Engineer: The target is a HEPN domain-containing protein from Methylobacterium.

Target sequence: MSGASDPGDWIEKARQDARSARRLLADPPELEDAAFHVHQAVEKAAKALLVADGIRYPRGRGAGHDLVALARLIPTTHPLHAPASRLSDLTPWATAFRYPVDDPLTSEPLPTTEEIVRRLVETEMFVEAVARQVGATR

Starting minibinder sequence: SKEELEKKIQALMIELDELFDLAEKVAELMEDPKLKEEAEKALAIIQDAVNKIMDKLNETQKKLKKAQ

Backbone model:
Amino acid sequence: MSGASDPGDWIEKARQDARSARRLLADPPELEDAAFHVHQAVEKAAKALLVADGIRYPRGRGAGHDLVALARLIPTTHPLHAPASRLSDLTPWATAFRYPVDDPLTSEPLPTTEEIVRRLVETEMFVEAVARQVGATR
Amino acid sequence: SKEELEKKIQALMIELDELFDLAEKVAELMEDPKLKEEAEKALAIIQDAVNKIMDKLNETQKKLKKAQ
């Protein structure tokens, strides 16, 4: 169902995911849930950028979790294309740790706390850069 | 001019890319407890620089649209 088309709404949801990830890294950490929320923050920030530029992206069941696909929709001339492309390797974090079944697509190694922190820092920078680009902050 | 604005945008994009790359490298230093506090200070400086570059990009892109 078509819903929010306001980039600011997407950015606020991205910020919520980043905050959730940071809380989940507190002692004792919940690493799988933290990684999921890092992925969600990137996805929603990328969607905010696409909405602000009037670029359509796949919607529906399962669509939109592929950060590589989202990043490819951002023009290579866009200042945030490169940061989005760097973060797109987090695509497995959407589903890799949530299913008990042994599936080659879900055999991604569990990330360390340190790896999640590094990617969260990168993600927080990306979210705020998108927020400034789309004008959601004021 | 249009050409000057386009060159400025390209230079800012290069600086932005370099700042994200630097942030990644600095974040790796947080793995060492002896370096964590200094790495966090550096990341705050990098974040401030990214914010300023984004503001300049937005301003320059607006000027470019008006020149077209």

Analyst: All structures and binding effects here are model predictions, so experiments might show something different.

Engineer: Would the binder's Leu57 to Ile variant be preferred over the starting design?

Analyst: No, neither is predicted to bind better, so the start remains the baseline. In the binder's second helix, both side chains rest against the target's loop residue Pro79. The contact seems to accept either nonpolar shape.

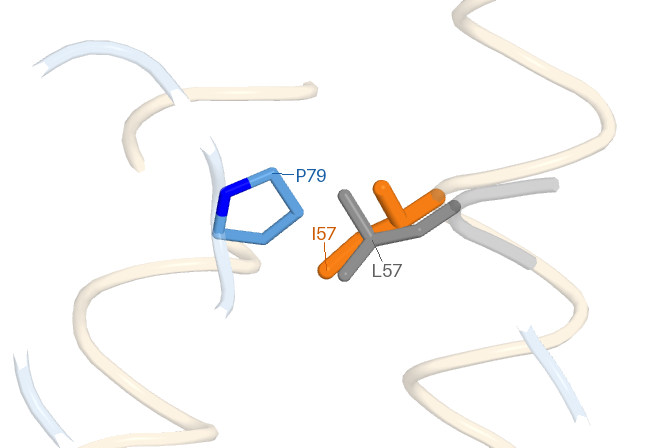
Binder Leu57 to Ile beside target Pro79, with the old side chain gray, the new one orange and the target blue. Throughout, dashed lines are the polar contacts of just the one model drawn; the discussion ignores those that don't recur across predictions.

Engineer: Should Ile46 to Val go into the affinity-maturation round?

Analyst: It is optional; predicted binding seems unaffected, and the baseline stays. Ile46, in the binder's second helix, only grazes target Met125. Valine settles against it more fully, but without an evident benefit.

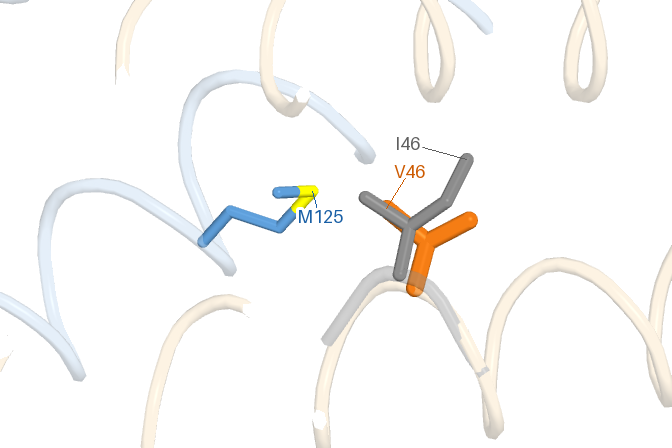
Binder Ile46 to Val beside target Met125.

Engineer: Would Asp17 to Gly, Glu24 to Arg, Gln47 to Glu and Leu57 to Lys together strengthen the binder's grip?

Analyst: No, they greatly weaken the predicted grip. In the baseline, binder Asp17 forms a salt bridge with target Arg86, while Gln47 and Leu57 lie against target Met125 and Pro79. Binder Glu24 has no lasting contact. The variant cannot be placed reliably. Losing the bridge and putting charges beside nonpolar residues could both hurt, but no single mutation can be blamed.

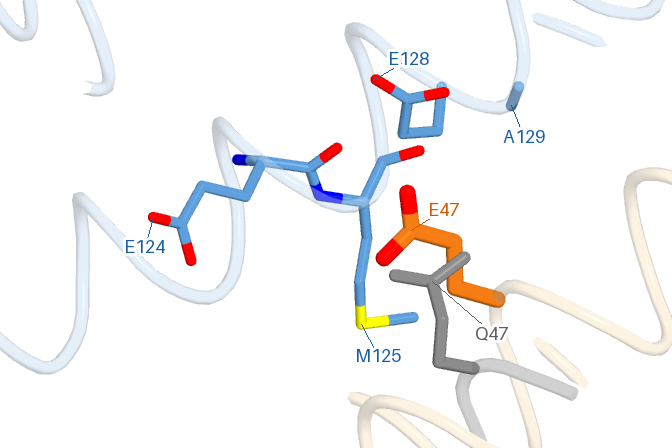
Binder Gln47 to Glu, overlaid on the baseline pose, with target Glu124, Met125, Glu128 and Ala129.

Engineer: With Leu57 to Lys alone, does the variant bind more tightly than the baseline?

Analyst: No, far less tightly in the prediction. The lysine still meets target Pro79 and adds a hydrogen bond to target Gln133, while binder Phe20 trades target Phe126 for Leu80. Since leucine and isoleucine both serve here, the likely cost is partly burying a charge against the proline ring.

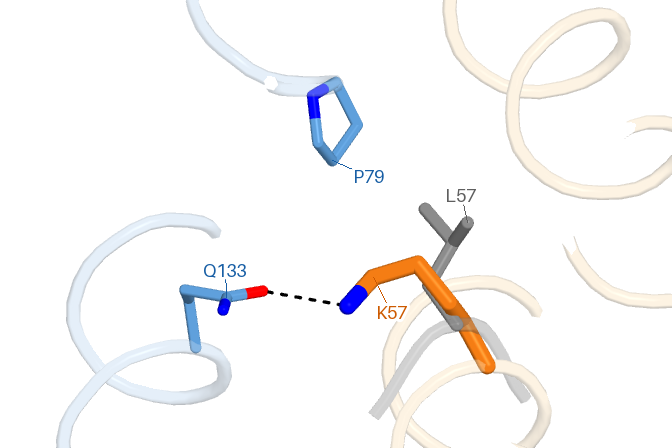
Binder Leu57 to Lys with target Pro79 and Gln133.

Engineer: Would the Glu31 to Asp variant be preferred for engaging the target?

Analyst: Yes, it is predicted to bind better and becomes the baseline. From the binder's first helix, either acid touches target Glu114 and forms a salt bridge with target Arg118. The contacts therefore don't explain the gain, though the shorter aspartate may give up less freedom on pairing.

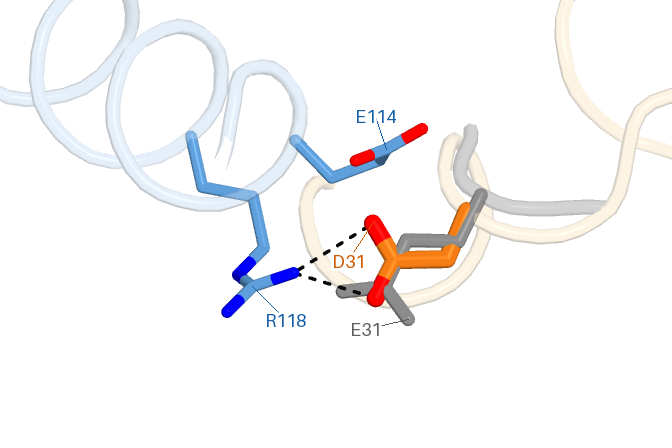
Binder Glu31 to Asp with target Glu114 and Arg118.

Engineer: Does Leu43 to Ile belong in the maturation round?

Analyst: It is optional; modelled binding seems unchanged, so leucine stays. Both side chains reach from the binder's second helix to target Val121, suggesting that this hydrophobic contact tolerates a shift in branching.

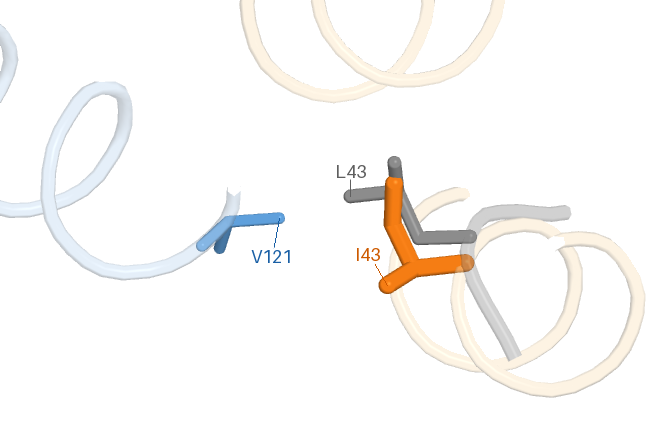
Binder Leu43 to Ile beside target Val121.

Engineer: Would Ile14 to Glu, Glu28 to Tyr, Asn51 to Gly and Asn58 to Val strengthen the grip?

Analyst: Yes, they strengthen predicted binding, and all four join Asp31 in the baseline. In the binder's first helix, position 14 has no steady contact either way, and Tyr28 lies against target Arg118 as the glutamate did. An aromatic ring can suit arginine's flat, charged end.

In the second helix, binder Asn51 leans on target Arg132 and hydrogen bonds to it, whereas Gly51 has a backbone hydrogen bond there. Binder Val58 rests on target Gln133, replacing the asparagine's contacts with target Ala136 and the Arg132 backbone. Elsewhere, binder Met30 reaches target Arg118, binder Gln61 hydrogen bonds to target Gln133, and binder Val50 leaves target Met125. The credit belongs to the set as a whole.

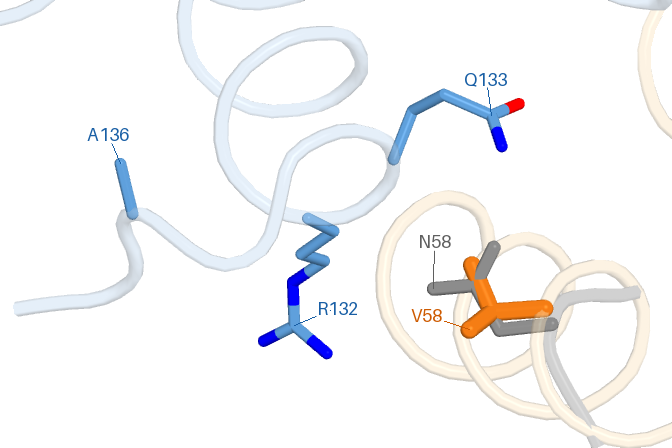
Binder Asn58 to Val with target Arg132, Gln133 and Ala136.

Engineer: Does a variant with Asp21 to Pro, Ala23 to Tyr, Met30 to Glu and Gln61 to Gly bind more tightly than that baseline?

Analyst: No, it is expected to bind far less tightly. The baseline uses these positions for a salt bridge to target Arg86, packing on target Met125, packing on target Val117 and Arg118, and a hydrogen bond to target Gln133, respectively. No dependable arrangement emerges for the variant. Proline may distort the first helix and tyrosine may crowd the alanine's site, but their effects can't be separated from the rest.

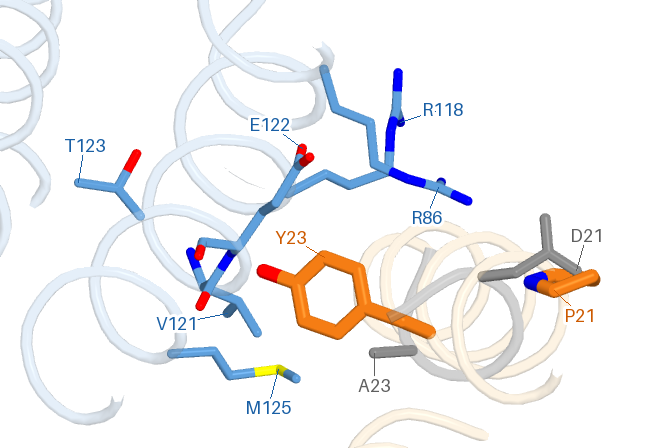
Binder Ala23 to Tyr and Asp21 to Pro, overlaid on the baseline pose, with target residues including Arg86, Val121, Glu122 and Met125.

Engineer: Would Leu57 to Ile be preferred on the current baseline?

Analyst: No, again neither has a predicted advantage, and leucine stays. Both maintain the contact with target Pro79, so the tolerance seems to survive the change at neighboring binder position 58.

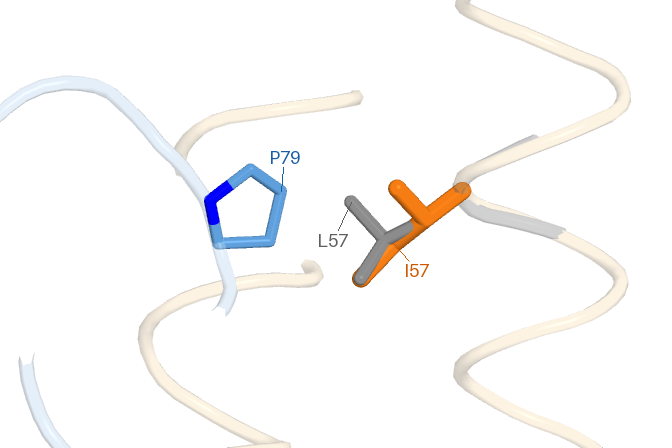
Binder Leu57 to Ile beside target Pro79.

Engineer: Should Asp21 to Leu, Leu43 to Ala, Met54 to Tyr and Asp55 to Lys go into the maturation round?

Analyst: No, they seem to undermine modelled binding severely. The baseline's two aspartates pair with target Arg86 and Arg132, and its Leu43 covers target Val121. Binder Met54 nestles among target Leu80, Ala129, Arg132 and Gln133. The variant's placement is uncertain, but removing both acids, facing an arginine with lysine and resizing the packing residues could all contribute.

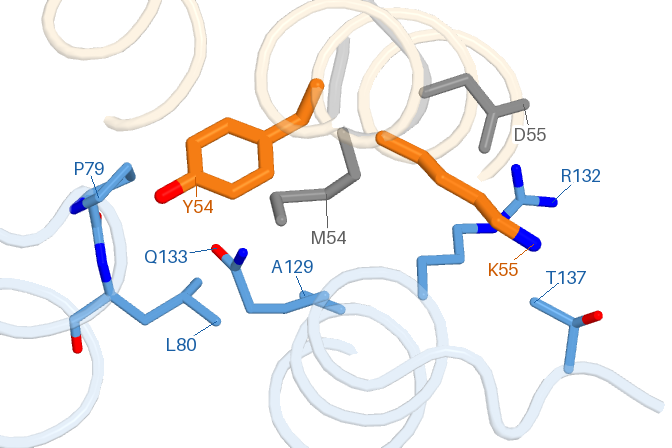
Binder Met54 to Tyr and Asp55 to Lys, overlaid on the baseline pose, with target residues including Leu80, Ala129, Arg132 and Gln133.

Engineer: Would Phe20 to Asp, Asp21 to His, Leu43 to Ile and Gln47 to His give a firmer grip?

Analyst: No, the computed grip is far weaker. Binder Phe20 normally covers target Pro83, Met125 and Phe126, a nonpolar patch that probably suits aspartate poorly. The histidines replace binder residues that pair with target Arg86 and touch target Met125. Leu43 to Ile, facing target Val121, is neutral alone on an earlier baseline and so is a less likely cause. With no trustworthy pose, the new contacts are unknown.

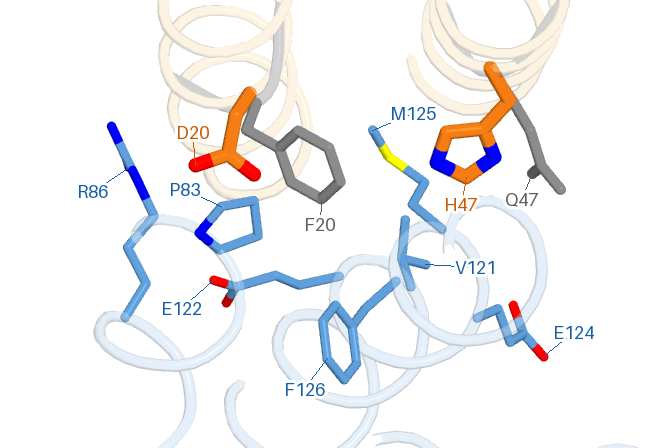
Binder Phe20 to Asp and Gln47 to His, overlaid on the baseline pose, with target residues including Pro83, Arg86, Met125 and Phe126.

Engineer: Does combining Tyr28 to Lys, Asp31 to Glu, Gly51 to Gln and Gln61 to Met make binding tighter?

Analyst: No, it is predicted to be much looser. Binder Lys28 stays against target Arg118, bringing like charges together. Binder Glu31 keeps the aspartate's contacts but reverses an earlier gain. Binder Met61 touches target Pro79 in place of the hydrogen bond to target Gln133, while binder Met30 and Met54 lose target Arg118 and Gln133, respectively. Binder Gln51 packs against and hydrogen bonds to target Glu128 and Arg132, so added contacts are no guarantee of improvement. Which mutation costs most is unresolved.

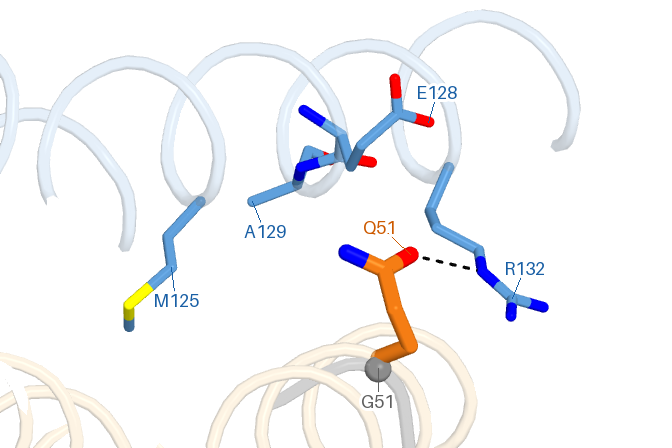
Binder Gly51 to Gln with target Met125, Glu128, Ala129 and Arg132.

Engineer: Would a variant with Tyr28 to Trp, Leu43 to Pro, Met54 to Phe and Gln61 to Thr be preferred?

Analyst: No, the baseline is predicted to bind far better. Its residues at these positions meet target Arg118, Val121, the site around Ala129, and Gln133, while the variant has no convincing docked position. Proline may disrupt the second helix, and a rigid ring may fit poorly where flexible methionine sits, though neither mutation is tried alone.

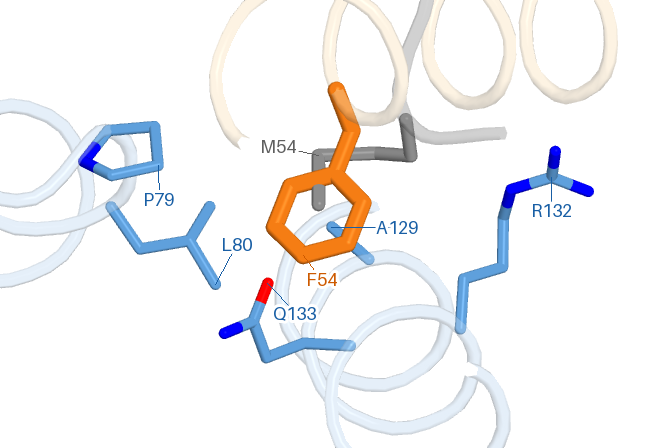
Binder Met54 to Phe with target Pro79, Leu80, Ala129, Arg132 and Gln133.

Engineer: Should the maturation round include Met13 to Ala, Tyr28 to Lys, Gly51 to Asp and Leu57 to Val?

Analyst: They are optional; predicted binding is about the same, and the baseline stays. The binder's smaller Ala13 and Val57 still touch target Pro79, now joined by binder Ile9. Binder Lys28 remains on target Arg118, and binder Asp51 replaces the backbone hydrogen bond to target Arg132 with packing and a salt bridge. Binder Ile46 and Val50 pick up target Met125, while binder Met30 loses target Val117. Gains and losses may cancel, and Lys28 is evidently tolerable in this combination.

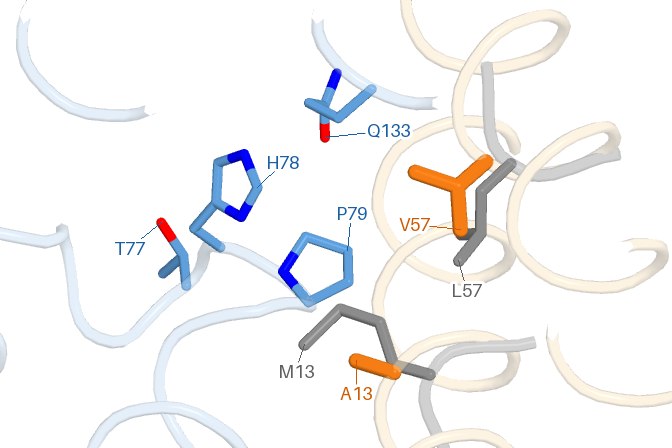
Binder Met13 to Ala and Leu57 to Val with target Thr77, His78, Pro79 and Gln133.

Engineer: Would Leu16 to Met strengthen the binder's grip?

Analyst: No, it weakens the modelled grip. Leu16, in the binder's first helix, sits against target Pro79, which methionine only brushes. Binder Gln61 also loses its hydrogen bond to target Gln133, although binder Met13 and Asp55 gain packing on target Thr77 and Arg132, respectively. Leucine's branched shape probably fits this loop better.

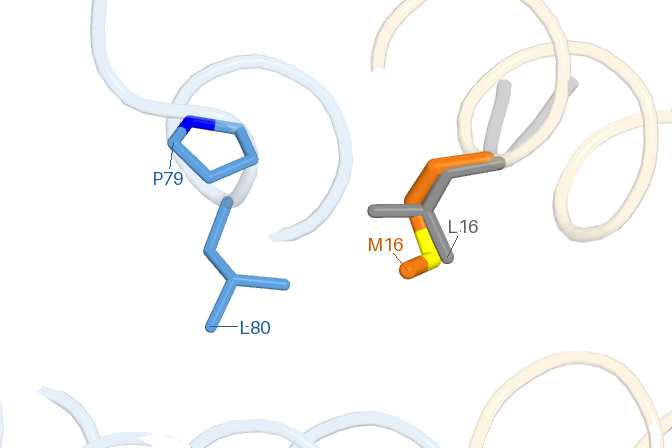
Binder Leu16 to Met with target Pro79 and Leu80.

Engineer: Does the Glu37 to Lys variant bind more tightly than the baseline?

Analyst: No, about as tightly by prediction, so it is not carried forward. Neither residue at this spot in the binder's second helix keeps contact with the target, which probably explains why reversing the charge matters little.

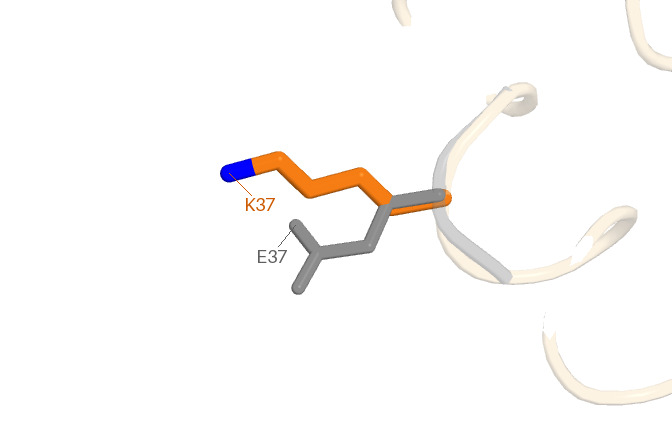
Binder Glu37 to Lys, with no target residue near enough to draw.

Engineer: Would a variant with Asp17 to Ser, Met30 to Phe, Gln47 to Thr and Gln61 to Lys be preferred?

Analyst: No, the baseline is expected to bind better. Binder Ser17 loses the aspartate's faint contact with target Ala82 and Arg86. Binder Phe30 keeps target Val117 but exchanges Arg118 for Val121. Binder Thr47 scarcely reaches target Met125, and binder Lys61 skims target Pro79 instead of hydrogen bonding to Gln133. New packing by binder Phe20, Ala27 and Ile46 on target Leu80, Val121 and Met125, respectively, apparently fails to offset the combined losses.

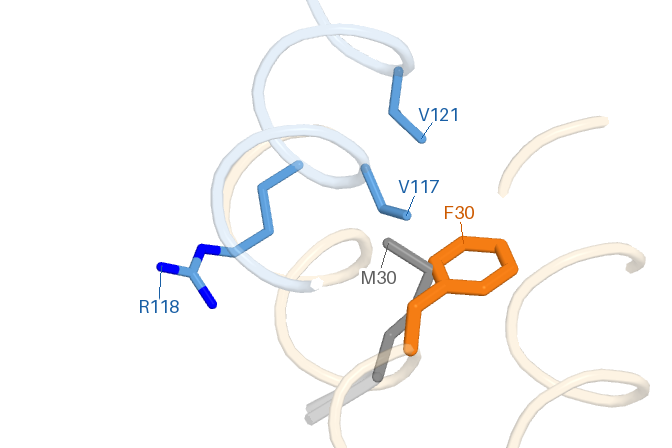
Binder Met30 to Phe with target Val117, Arg118 and Val121.

Engineer: Which design comes out best overall?

Analyst: The one carrying Ile14 to Glu, Glu28 to Tyr, Glu31 to Asp, Asn51 to Gly and Asn58 to Val. It is predicted to bind far better than the start, and its interface is modelled with confidence.

Final sequence: SKEELEKKIQALMEELDELFDLAEKVAYLMDDPKLKEEAEKALAIIQDAVGKIMDKLVETQKKLKKAQ

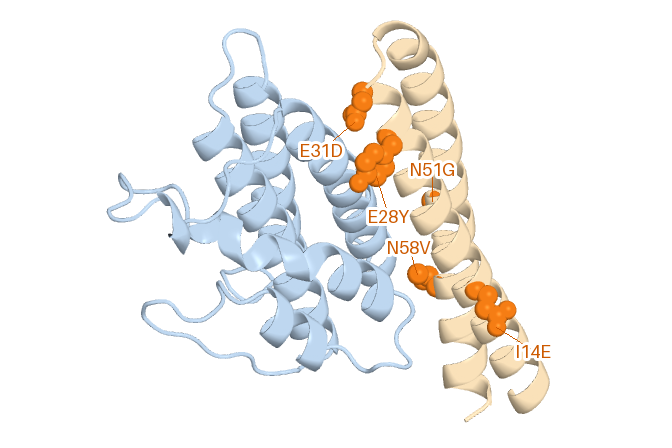
The final complex, with the target pale blue, the binder pale orange and side chains that differ from the start as orange spheres.

Engineer: What does this target want from a binder?

Analyst: The predictions favor a largely nonpolar center. Binder Met13, Leu16 and Leu57 gather around target Pro79, with leucine preferred over methionine at 16 and either leucine or isoleucine accepted at 57. The binder's aromatic Phe20, small Ala23 and neutral Gln47 cover target Met125. Leucine or isoleucine at binder position 43 meets target Val121, and flexible binder Met54 fits beside target Leu80 and Ala129.

Around that center, they favor acids facing the target's arginines: binder Asp21 and Glu24 for Arg86, binder Asp55 for Arg132, and aspartate over glutamate at binder position 31 for Arg118. Binder Tyr28, Gly51 and Val58, along with Glu14, are supported only as a group, which also brings binder Met30 onto target Arg118 and binder Gln61 to target Gln133.

The predictions argue most directly against lysine at binder position 57 and methionine at 16. Less certainly, since the evidence comes from combined mutations, they disfavor prolines within the helices, a charge at binder position 20, bulky rings at 23 or 54, and removing the acids that pair with the target's arginines.